Side-chain changes in a nanobody designed against an archaeal response regulator

The target, a response regulator from a Nitrososphaeraceae archaeon, possibly one domain of it: MDNIQKLEYNHSNFERKKKTMMICDDNPDMLLLFGLVFESRYNLIMVDSGEECIDKYIKETTRGNKISLVLLDYKLGGMLGDYVTRKIKECNETKIILNSAYNVDDVLIRDLENGNYISRYTQKPFDTDRLTDLVAEIVKN

The starting nanobody: QVQLVESGGGLVQAGGSLRLSCAASGSTISNDIIGWYRQAPGKQRELVAAITGKDRSRYADSVKGRFTLSRDNAKNTVYLQMNSLKPEDTAVYYCNVGGTTDYWGQGTQVTVSS

Here is the predicted structure of the unmutated complex.
């Protein structure tokens, strides 16, 4: 209540609606933590499979609802994040942070970045302050 | 470097309550996200609850409504109040800074008898 009232009271900076962030991770611990980290700053769409990630992304963007950022786990059960990234890019241009507990080959990461499939790669475990700052930087641009 | 020490575990009957403490030394945790994790024998460690420096909390579905986090910044301590305990809550409980550390303390054993 008070934070919403404060935001509405600030005529210069907070009449804008919160941007929407999608979080795709099949680990419920990560979804709990990311929800806590990001819920105060973004409208969150959280999904726990690659299939649901692609389906939900397509439905939202087809209806004209903008997703400002996708925080995407590399290993999503039986599906890999680079496949999900490719399917999203077929639909729309979207900023993607690939986040992985898994060591992903540096050549693959570089190719994904150079091809504009991802904006950044991060590794778990992560520094939550650094991740929050990175998300804010990418969403701002 | 922050050091976290868990305490308050014990043996309790189903339906009972315990309060766990996560006391920090070496530096303040007033701005940190602190998570409580548990590990039952033969299981992977799981995050059950986390609290921000601004006292917003989230809970795993398995403990929602039964467990409550609080923070006492004057004592540099986070508490996990566990109510309506079930045998399935039996585990070693650990606290840690959320999301970023490979280091774990000894934990505190919670045993819930039926």
């Amino acid at each position: 209540m008070d934070n919403i009232q404060k935001l509405e009271y600030n005529h210069s900076n907070f009449e804008r609606k919160k941007k929407t962030m999608m979080i795709c991770d099949d680990n419920p611990d990560m979804l709990l933590l990311f929800g806590l980290v990001f819920e105060s700053r973004y409208n969150l769409i959280m999904v726990d499979s690659g299939e649901e990630c692609i389906d939900k992304y397509i439905k939202e963007t087809t209806r004209g609802n903008k997703i400002s950022l996708v925080l995407l786990d590399y290993k999503l059960g039986g599906m890999l994040g680079d496949y999900v990234t490719r399917k999203i890019k077929e639909c729309n241009e979207t900023k993607i942070i690939l986040n992985s507990a898994y060591n992903v080959d540096d050549v693959l990461i570089r190719d994904l970045e150079n091809g504009n499939y991802i904006s950044r790669y991060t590794q778990k475990p992560f520094d939550t302050d650094r991740l929050t700052d990175l998300v804010a930087e990418i969403v701002k641009n | 470097q922050v050091q976290l020490v868990e305490s308050g575990g014990g043996l309790v009957q189903a339906g009972g309550s315990l309060r766990l403490s996560c006391a920090a030394s070496g530096s303040t945790i007033s701005n940190d996200i602190i998570g409580w994790y548990r590990q039952a024998p033969g299981k992977q460690r799981e995050l059950v609850a986390a609290i921000t420096g601004k006292d917003r909390s989230r809970y795993a579905d398995s403990v929602k409504g039964r467990f409550t986090l609080s923070r006492d910044n004057a004592k540099n301590t986070v508490y996990l109040q566990m109510n309506s305990l079930k045998p399935e809550d039996t585990a070693v409980y650990y606290c840690n800074v959320g999301g970023t550390t490979d280091y774990w303390g000894q934990g505190t054993q919670v045993t819930v008898s039926s």

The site was largely helical, spanning target residues Asp29 to Ser40, with Met46, Pro125, Phe126 and Thr128 nearby. Numbering runs sequentially along each chain, without an antibody scheme. The binder's framework Leu47 lay against target Asp29 and Leu32, its CDR2 faced target Leu36 and Glu39, and its CDR3 reached target Phe126.

All structures and mutation effects described here were inferred by computation, and none was measured. Each variant was built on and compared with the baseline, meaning the best design up to that point.

The first variant was p.Arg56Met + p.Arg58Lys, in CDR2. Both arginines formed salt bridges with target Glu39. Arg56 also hydrogen-bonded to the backbone of target Leu36, while Arg58 lay along target Leu32, Gly35 and Leu36. The pair ranked worse, and no reliable binding pose emerged. Methionine cannot form a salt bridge and lysine offers fewer hydrogen bonds than arginine, so either could have been responsible.

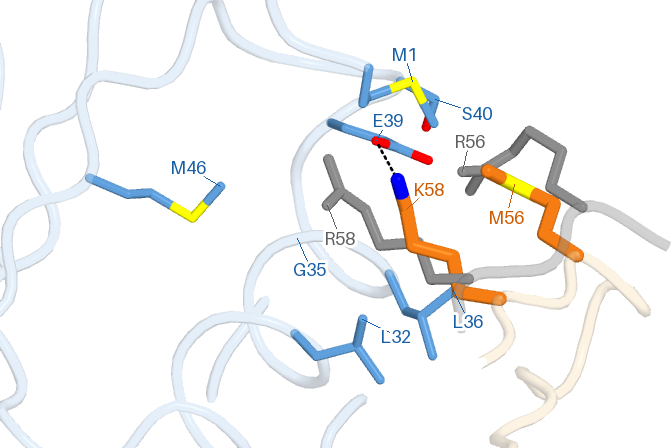
The p.Arg56Met + p.Arg58Lys mutations near target Leu36 and Glu39, with old side chains gray, new ones orange and target residues blue. In every panel, a dashed line is a polar contact in that particular model; the text goes by what most predictions agree on, which may be fewer bonds.

In CDR3, p.Gly99Arg replaced a glycine whose backbone hydrogen-bonded to that of target Phe126. It was predicted to weaken binding, and the nanobody's placement became uncertain. A charged side chain may have been poorly suited to the largely nonpolar surface nearby.

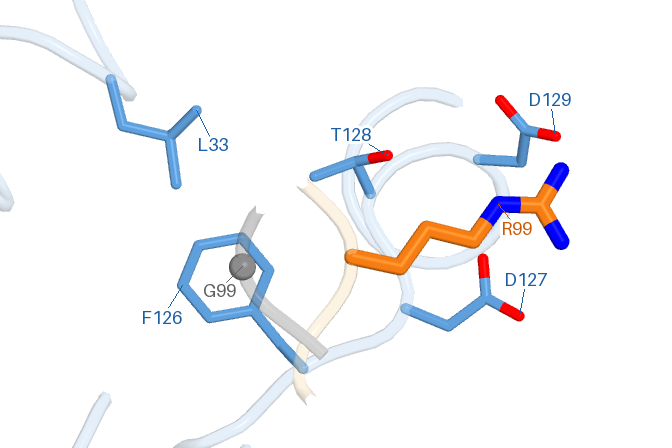
The p.Gly99Arg variant laid onto the earlier pose, near target Leu33, Phe126 and Thr128.

The CDR2 pair p.Ala50Ile + p.Arg58Lys changed an alanine that grazed target Leu32 and Leu36, along with the arginine bridging to target Glu39. The result was a large predicted loss, with no dependable pose. Isoleucine might have crowded the target leucines, but its effect could not be separated from the lysine's.

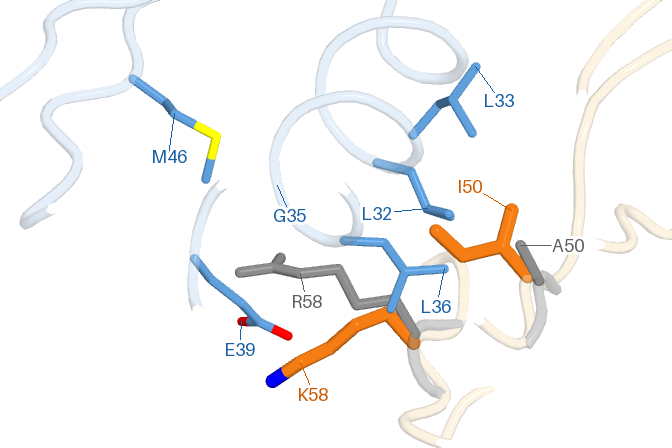
The p.Ala50Ile + p.Arg58Lys variant laid onto the earlier pose, near target Leu32, Leu36 and Glu39.

With p.Arg58Asn, that arginine was changed alone, at a position that both covered the target helix and paired with its Glu39. The variant ranked far worse and could not be placed with confidence. Short and neutral, asparagine probably supplied neither the packing nor the charge.

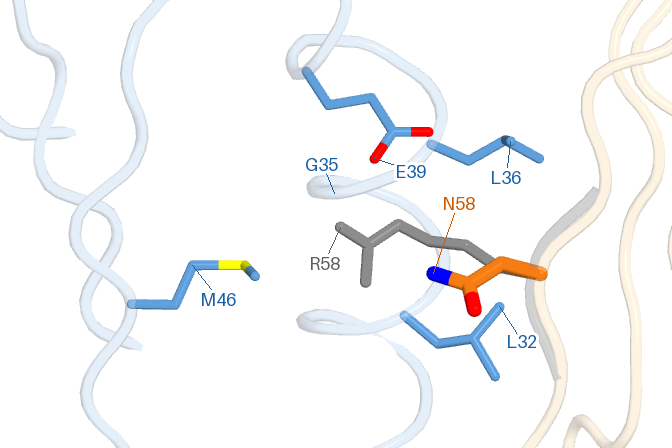
The p.Arg58Asn variant laid onto the earlier pose, near target Leu32, Gly35, Leu36 and Glu39.

In CDR1, p.Ile33Tyr altered a residue in light contact with target Leu33, Leu36, Val37 and Thr128. This was expected to reduce affinity sharply, and no clear pose was found. A large ring with a polar tip may have fitted this aliphatic patch less well than isoleucine.

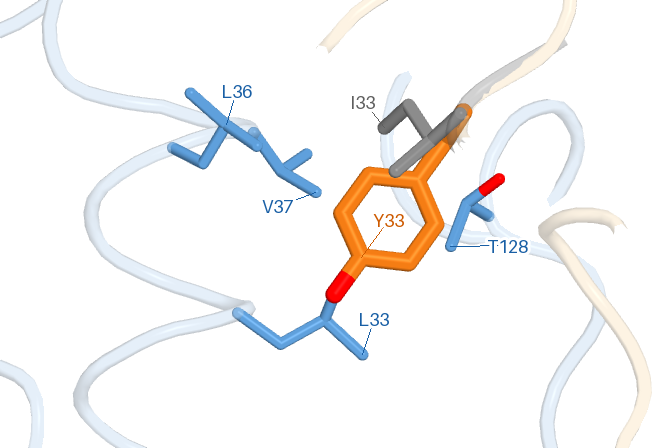
The p.Ile33Tyr variant laid onto the earlier pose, near target Leu33, Leu36, Val37 and Thr128.

The mutation p.Ile33Asn put a small polar group in place of the same isoleucine, beside the same target leucines and valine. It also ranked far worse, leaving the pose unresolved. Together, the two substitutions suggested that binder position 33 needed a moderately sized nonpolar side chain, however light its contacts looked.

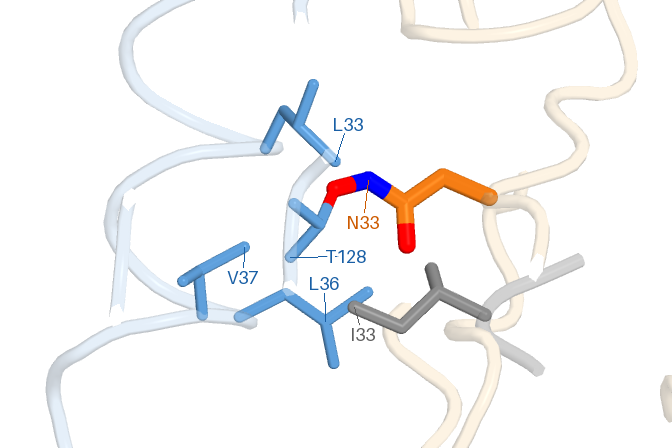
The p.Ile33Asn mutation near target Leu33, Leu36, Val37 and Thr128.

Back in CDR2, p.Ile51Glu changed a residue that only brushed target Leu36. Binding was predicted to weaken greatly, with no trustworthy pose. So small a contact did not explain the loss. This position usually points into a nanobody's own core, where a charge could have disturbed the support for CDR2.

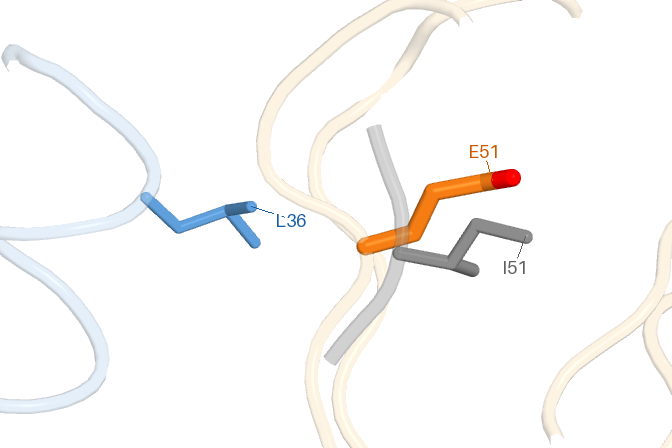
The p.Ile51Glu variant laid onto the earlier pose, near target Leu36.

Next, p.Arg58Leu substituted a purely nonpolar side chain for the arginine that lay on target Leu32, Gly35 and Leu36 and paired with Glu39. A large predicted loss followed, and the pose was again uncertain. Greasiness alone was apparently insufficient. Arginine combined a long stem for packing with a charged tip for the glutamate.

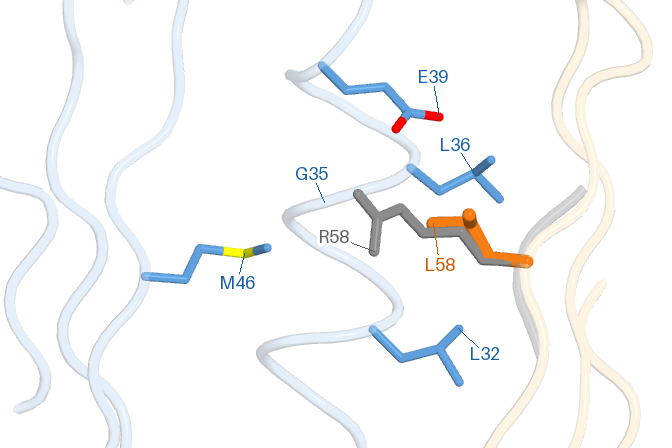
The p.Arg58Leu variant laid onto the earlier pose, near target Leu32, Leu36 and Glu39.

The CDR3 mutation p.Thr100Glu replaced a threonine that skimmed target Pro125 and Phe126. It ranked better and became the baseline. Glu100 made no lasting contact with the target, although binder Leu47 now also packed against target Leu33. The pose may have shifted a little, but the glutamate's own contacts did not explain the gain.

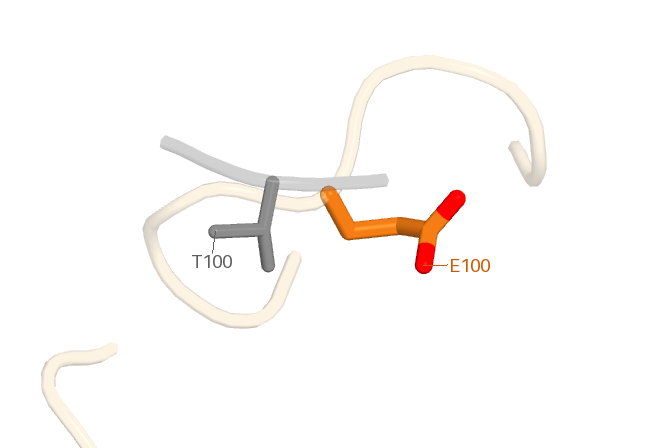
The p.Thr100Glu mutation, with the old binder laid onto the new pose and no target residue close enough to draw.

On this baseline, p.Ile51Pro + p.Gly99Pro changed the CDR2 residue grazing target Leu36 and the CDR3 glycine, which now only grazed target Pro125. The combination was expected to reduce affinity greatly and gave no convincing pose. Proline restricts the backbone and removes its hydrogen-bond donor, which could have distorted either loop.

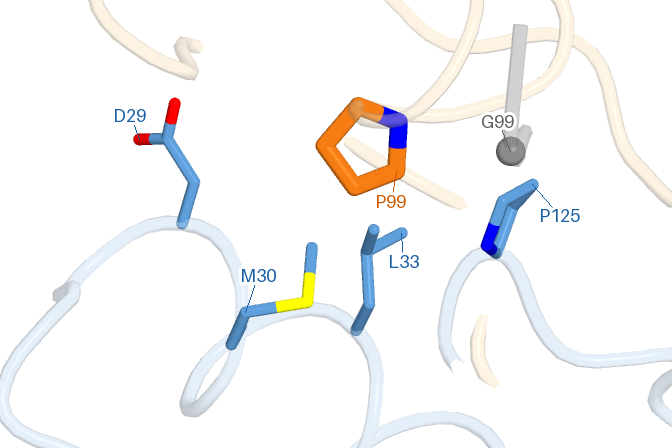
The p.Gly99Pro mutation of this pair laid onto the earlier pose, near target Met30, Leu33 and Pro125.

With p.Ile51Phe, an aromatic ring replaced the isoleucine at the fringe of target Leu36. The variant ranked far worse and had no reliable placement. Staying hydrophobic was not enough, perhaps because isoleucine's shape mattered within the nanobody itself.

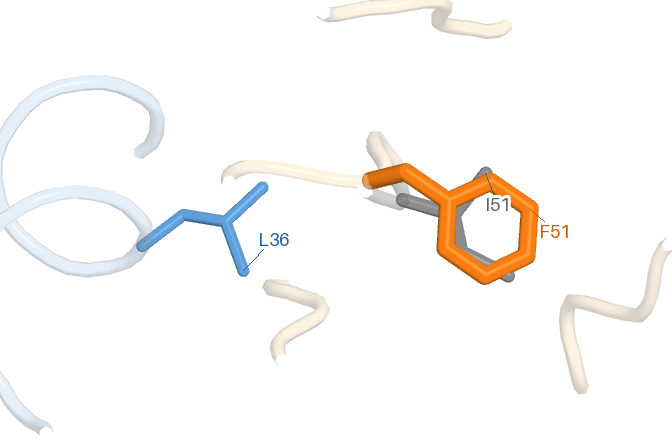
The p.Ile51Phe variant laid onto the earlier pose, near target Leu36.

The pair p.Asp55Gly + p.Gly99Phe changed a CDR2 aspartate with no stable target contact and the CDR3 glycine beside target Pro125. It was predicted to strengthen binding, and both mutations entered the baseline. Gly55 still made no stable contact, whereas Phe99 nestled against target Met30, Leu33, Phe34, Val37, Phe126 and Thr128. Filling this hydrophobic pocket was a plausible source of the gain, though neither mutation was tried alone.

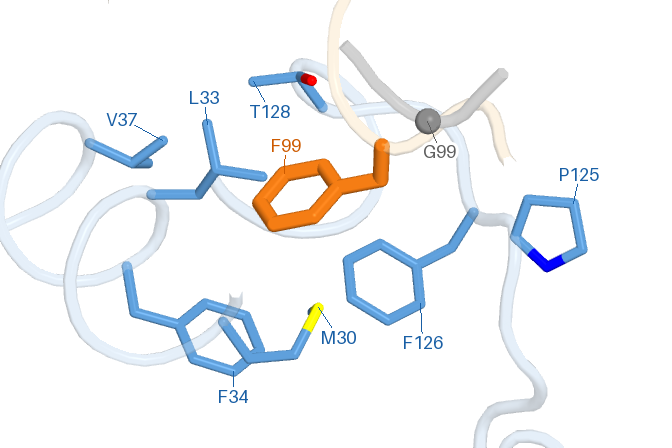
The p.Gly99Phe mutation of this pair among target Met30, Leu33, Phe34, Val37 and Phe126.

Then p.Thr52Ser + p.Phe99Pro altered a CDR2 threonine resting on target Leu36 and the phenylalanine in the pocket. This ranked far worse, with no well-defined pose. Serine lacked threonine's methyl group and proline lacked phenylalanine's reach, so packing may have suffered at both places.

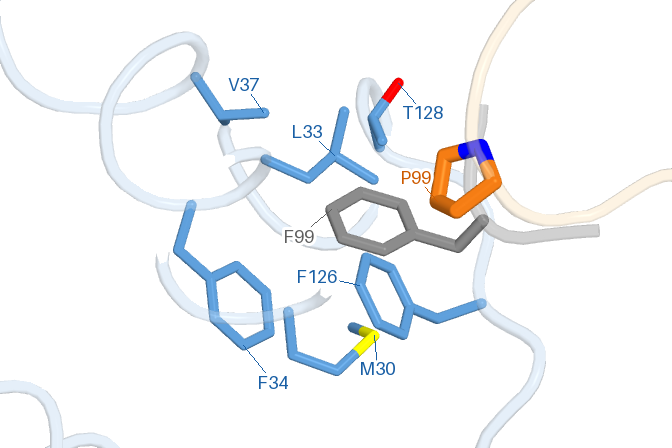
The p.Phe99Pro mutation of this pair near target Met30, Leu33, Phe34, Val37 and Phe126.

Within CDR3, p.Phe99Glu + p.Asp102Trp changed the pocket-filling ring and an aspartate that had no persistent target contact. The predicted loss was large. Glu99 retained packing only with target Phe126, and Trp102 lay against target Pro125. The new contact probably could not make up for trading a buried ring for a carboxylate, although the two effects were not separated.

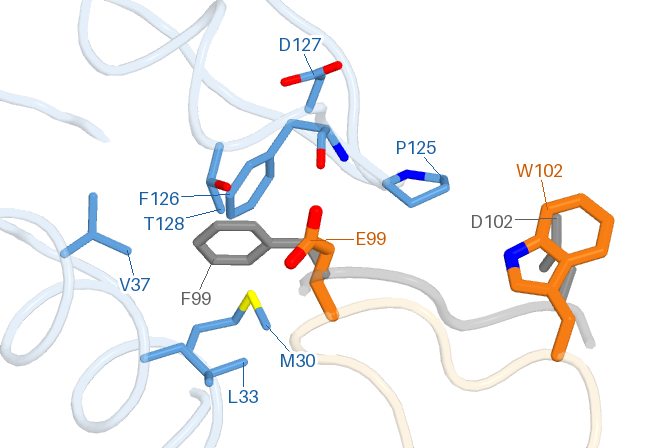
The p.Phe99Glu + p.Asp102Trp mutations near target Met30, Leu33, Pro125 and Phe126.

The neighboring mutation p.Gly98Arg replaced a CDR3 glycine in faint contact with target Leu33 and Thr128. It was predicted to weaken binding markedly. Arg98 only brushed target Phe126, and binder Phe99 lost its packing with target Met30, Phe34 and Val37. The long, charged side chain seemed to have pulled its neighbor partly out of the pocket.

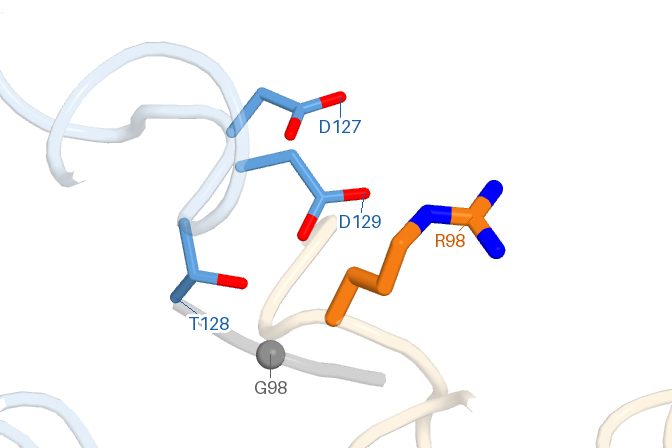
The p.Gly98Arg mutation near target Asp127, Thr128 and Asp129.

With p.Gly98Ala, the same glycine beside target Leu33 and Thr128 received just a methyl group. This was expected to enhance affinity and was carried forward. Ala98 packed against target Leu33, while binder Phe99 gave up only its contact with target Thr128. A methyl was apparently small enough to fill a gap without dislodging the ring, and it may also have steadied the loop.

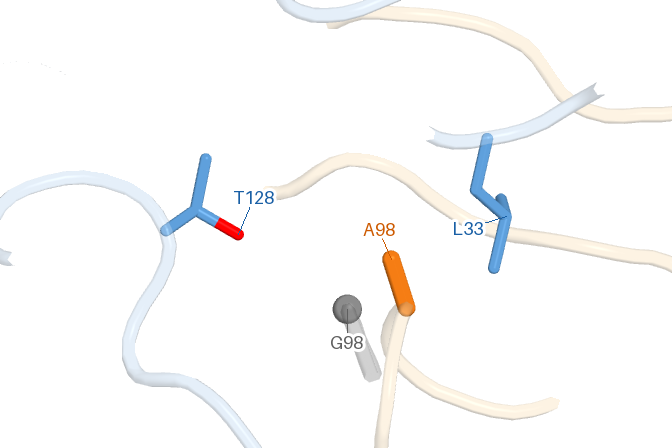
The p.Gly98Ala mutation near target Leu33 and Thr128.

In CDR2, p.Ile51Tyr replaced the isoleucine that lightly touched target Leu36. It ranked far worse. Tyr51 touched that leucine just as lightly, so the contacts offered no explanation. As with the other substitutions here, a disturbance of the binder's own structure was plausible.

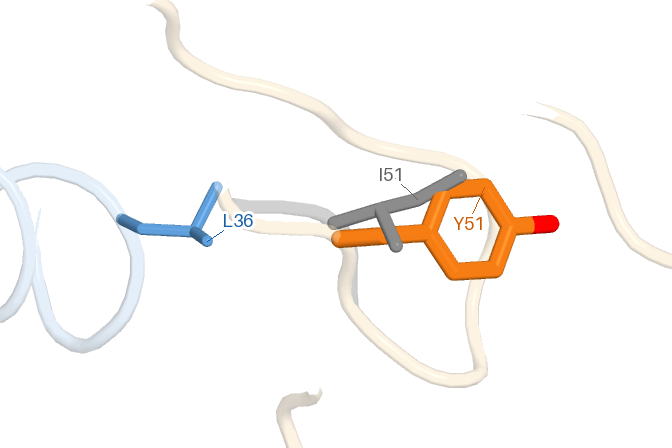
The p.Ile51Tyr mutation near target Leu36.

The best design overall carried p.Asp55Gly + p.Gly98Ala + p.Gly99Phe + p.Thr100Glu. It ranked far better than the starting nanobody, and its interface was predicted with confidence.

Its sequence: QVQLVESGGGLVQAGGSLRLSCAASGSTISNDIIGWYRQAPGKQRELVAAITGKGRSRYADSVKGRFTLSRDNAKNTVYLQMNSLKPEDTAVYYCNVAFETDYWGQGTQVTVSS

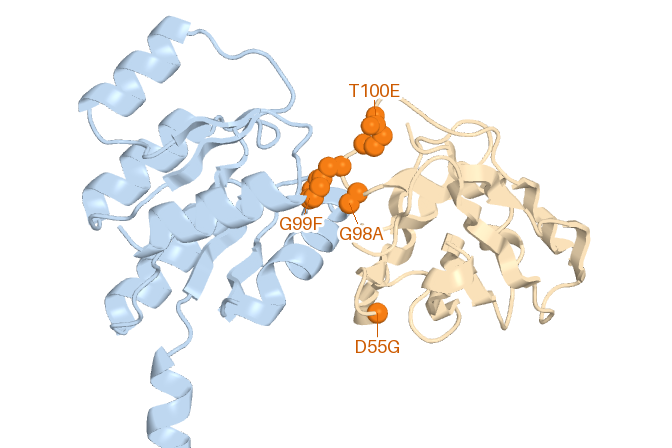
The whole final complex, with the target pale blue, the binder pale orange and side chains that differ from the start as orange spheres.

For this target, the predictions favored a hydrophobic center flanked by polar anchors. In CDR3, they favored phenylalanine at binder position 99, in the pocket of target Met30, Leu33, Phe34, Val37 and Phe126, and a small alanine at 98 against target Leu33. Binder Ile33 packed on target Val37, and binder Thr52 on target Leu36. Framework Leu47 covered target Asp29, Leu32 and Leu33 and made a backbone hydrogen bond to Asp29. Binder Arg56 and Arg58 paired with target Glu39, with the clearest evidence for keeping arginine at 58. Binder Glu100 and Gly55 were carried along without a direct interface role.

The predictions disfavored variants with charge at binder positions 98 or 99, proline at 99, or any tested replacement of Ile33, Ile51 or Arg58. The two isoleucines showed that a residue with little target contact could still be a poor one to change.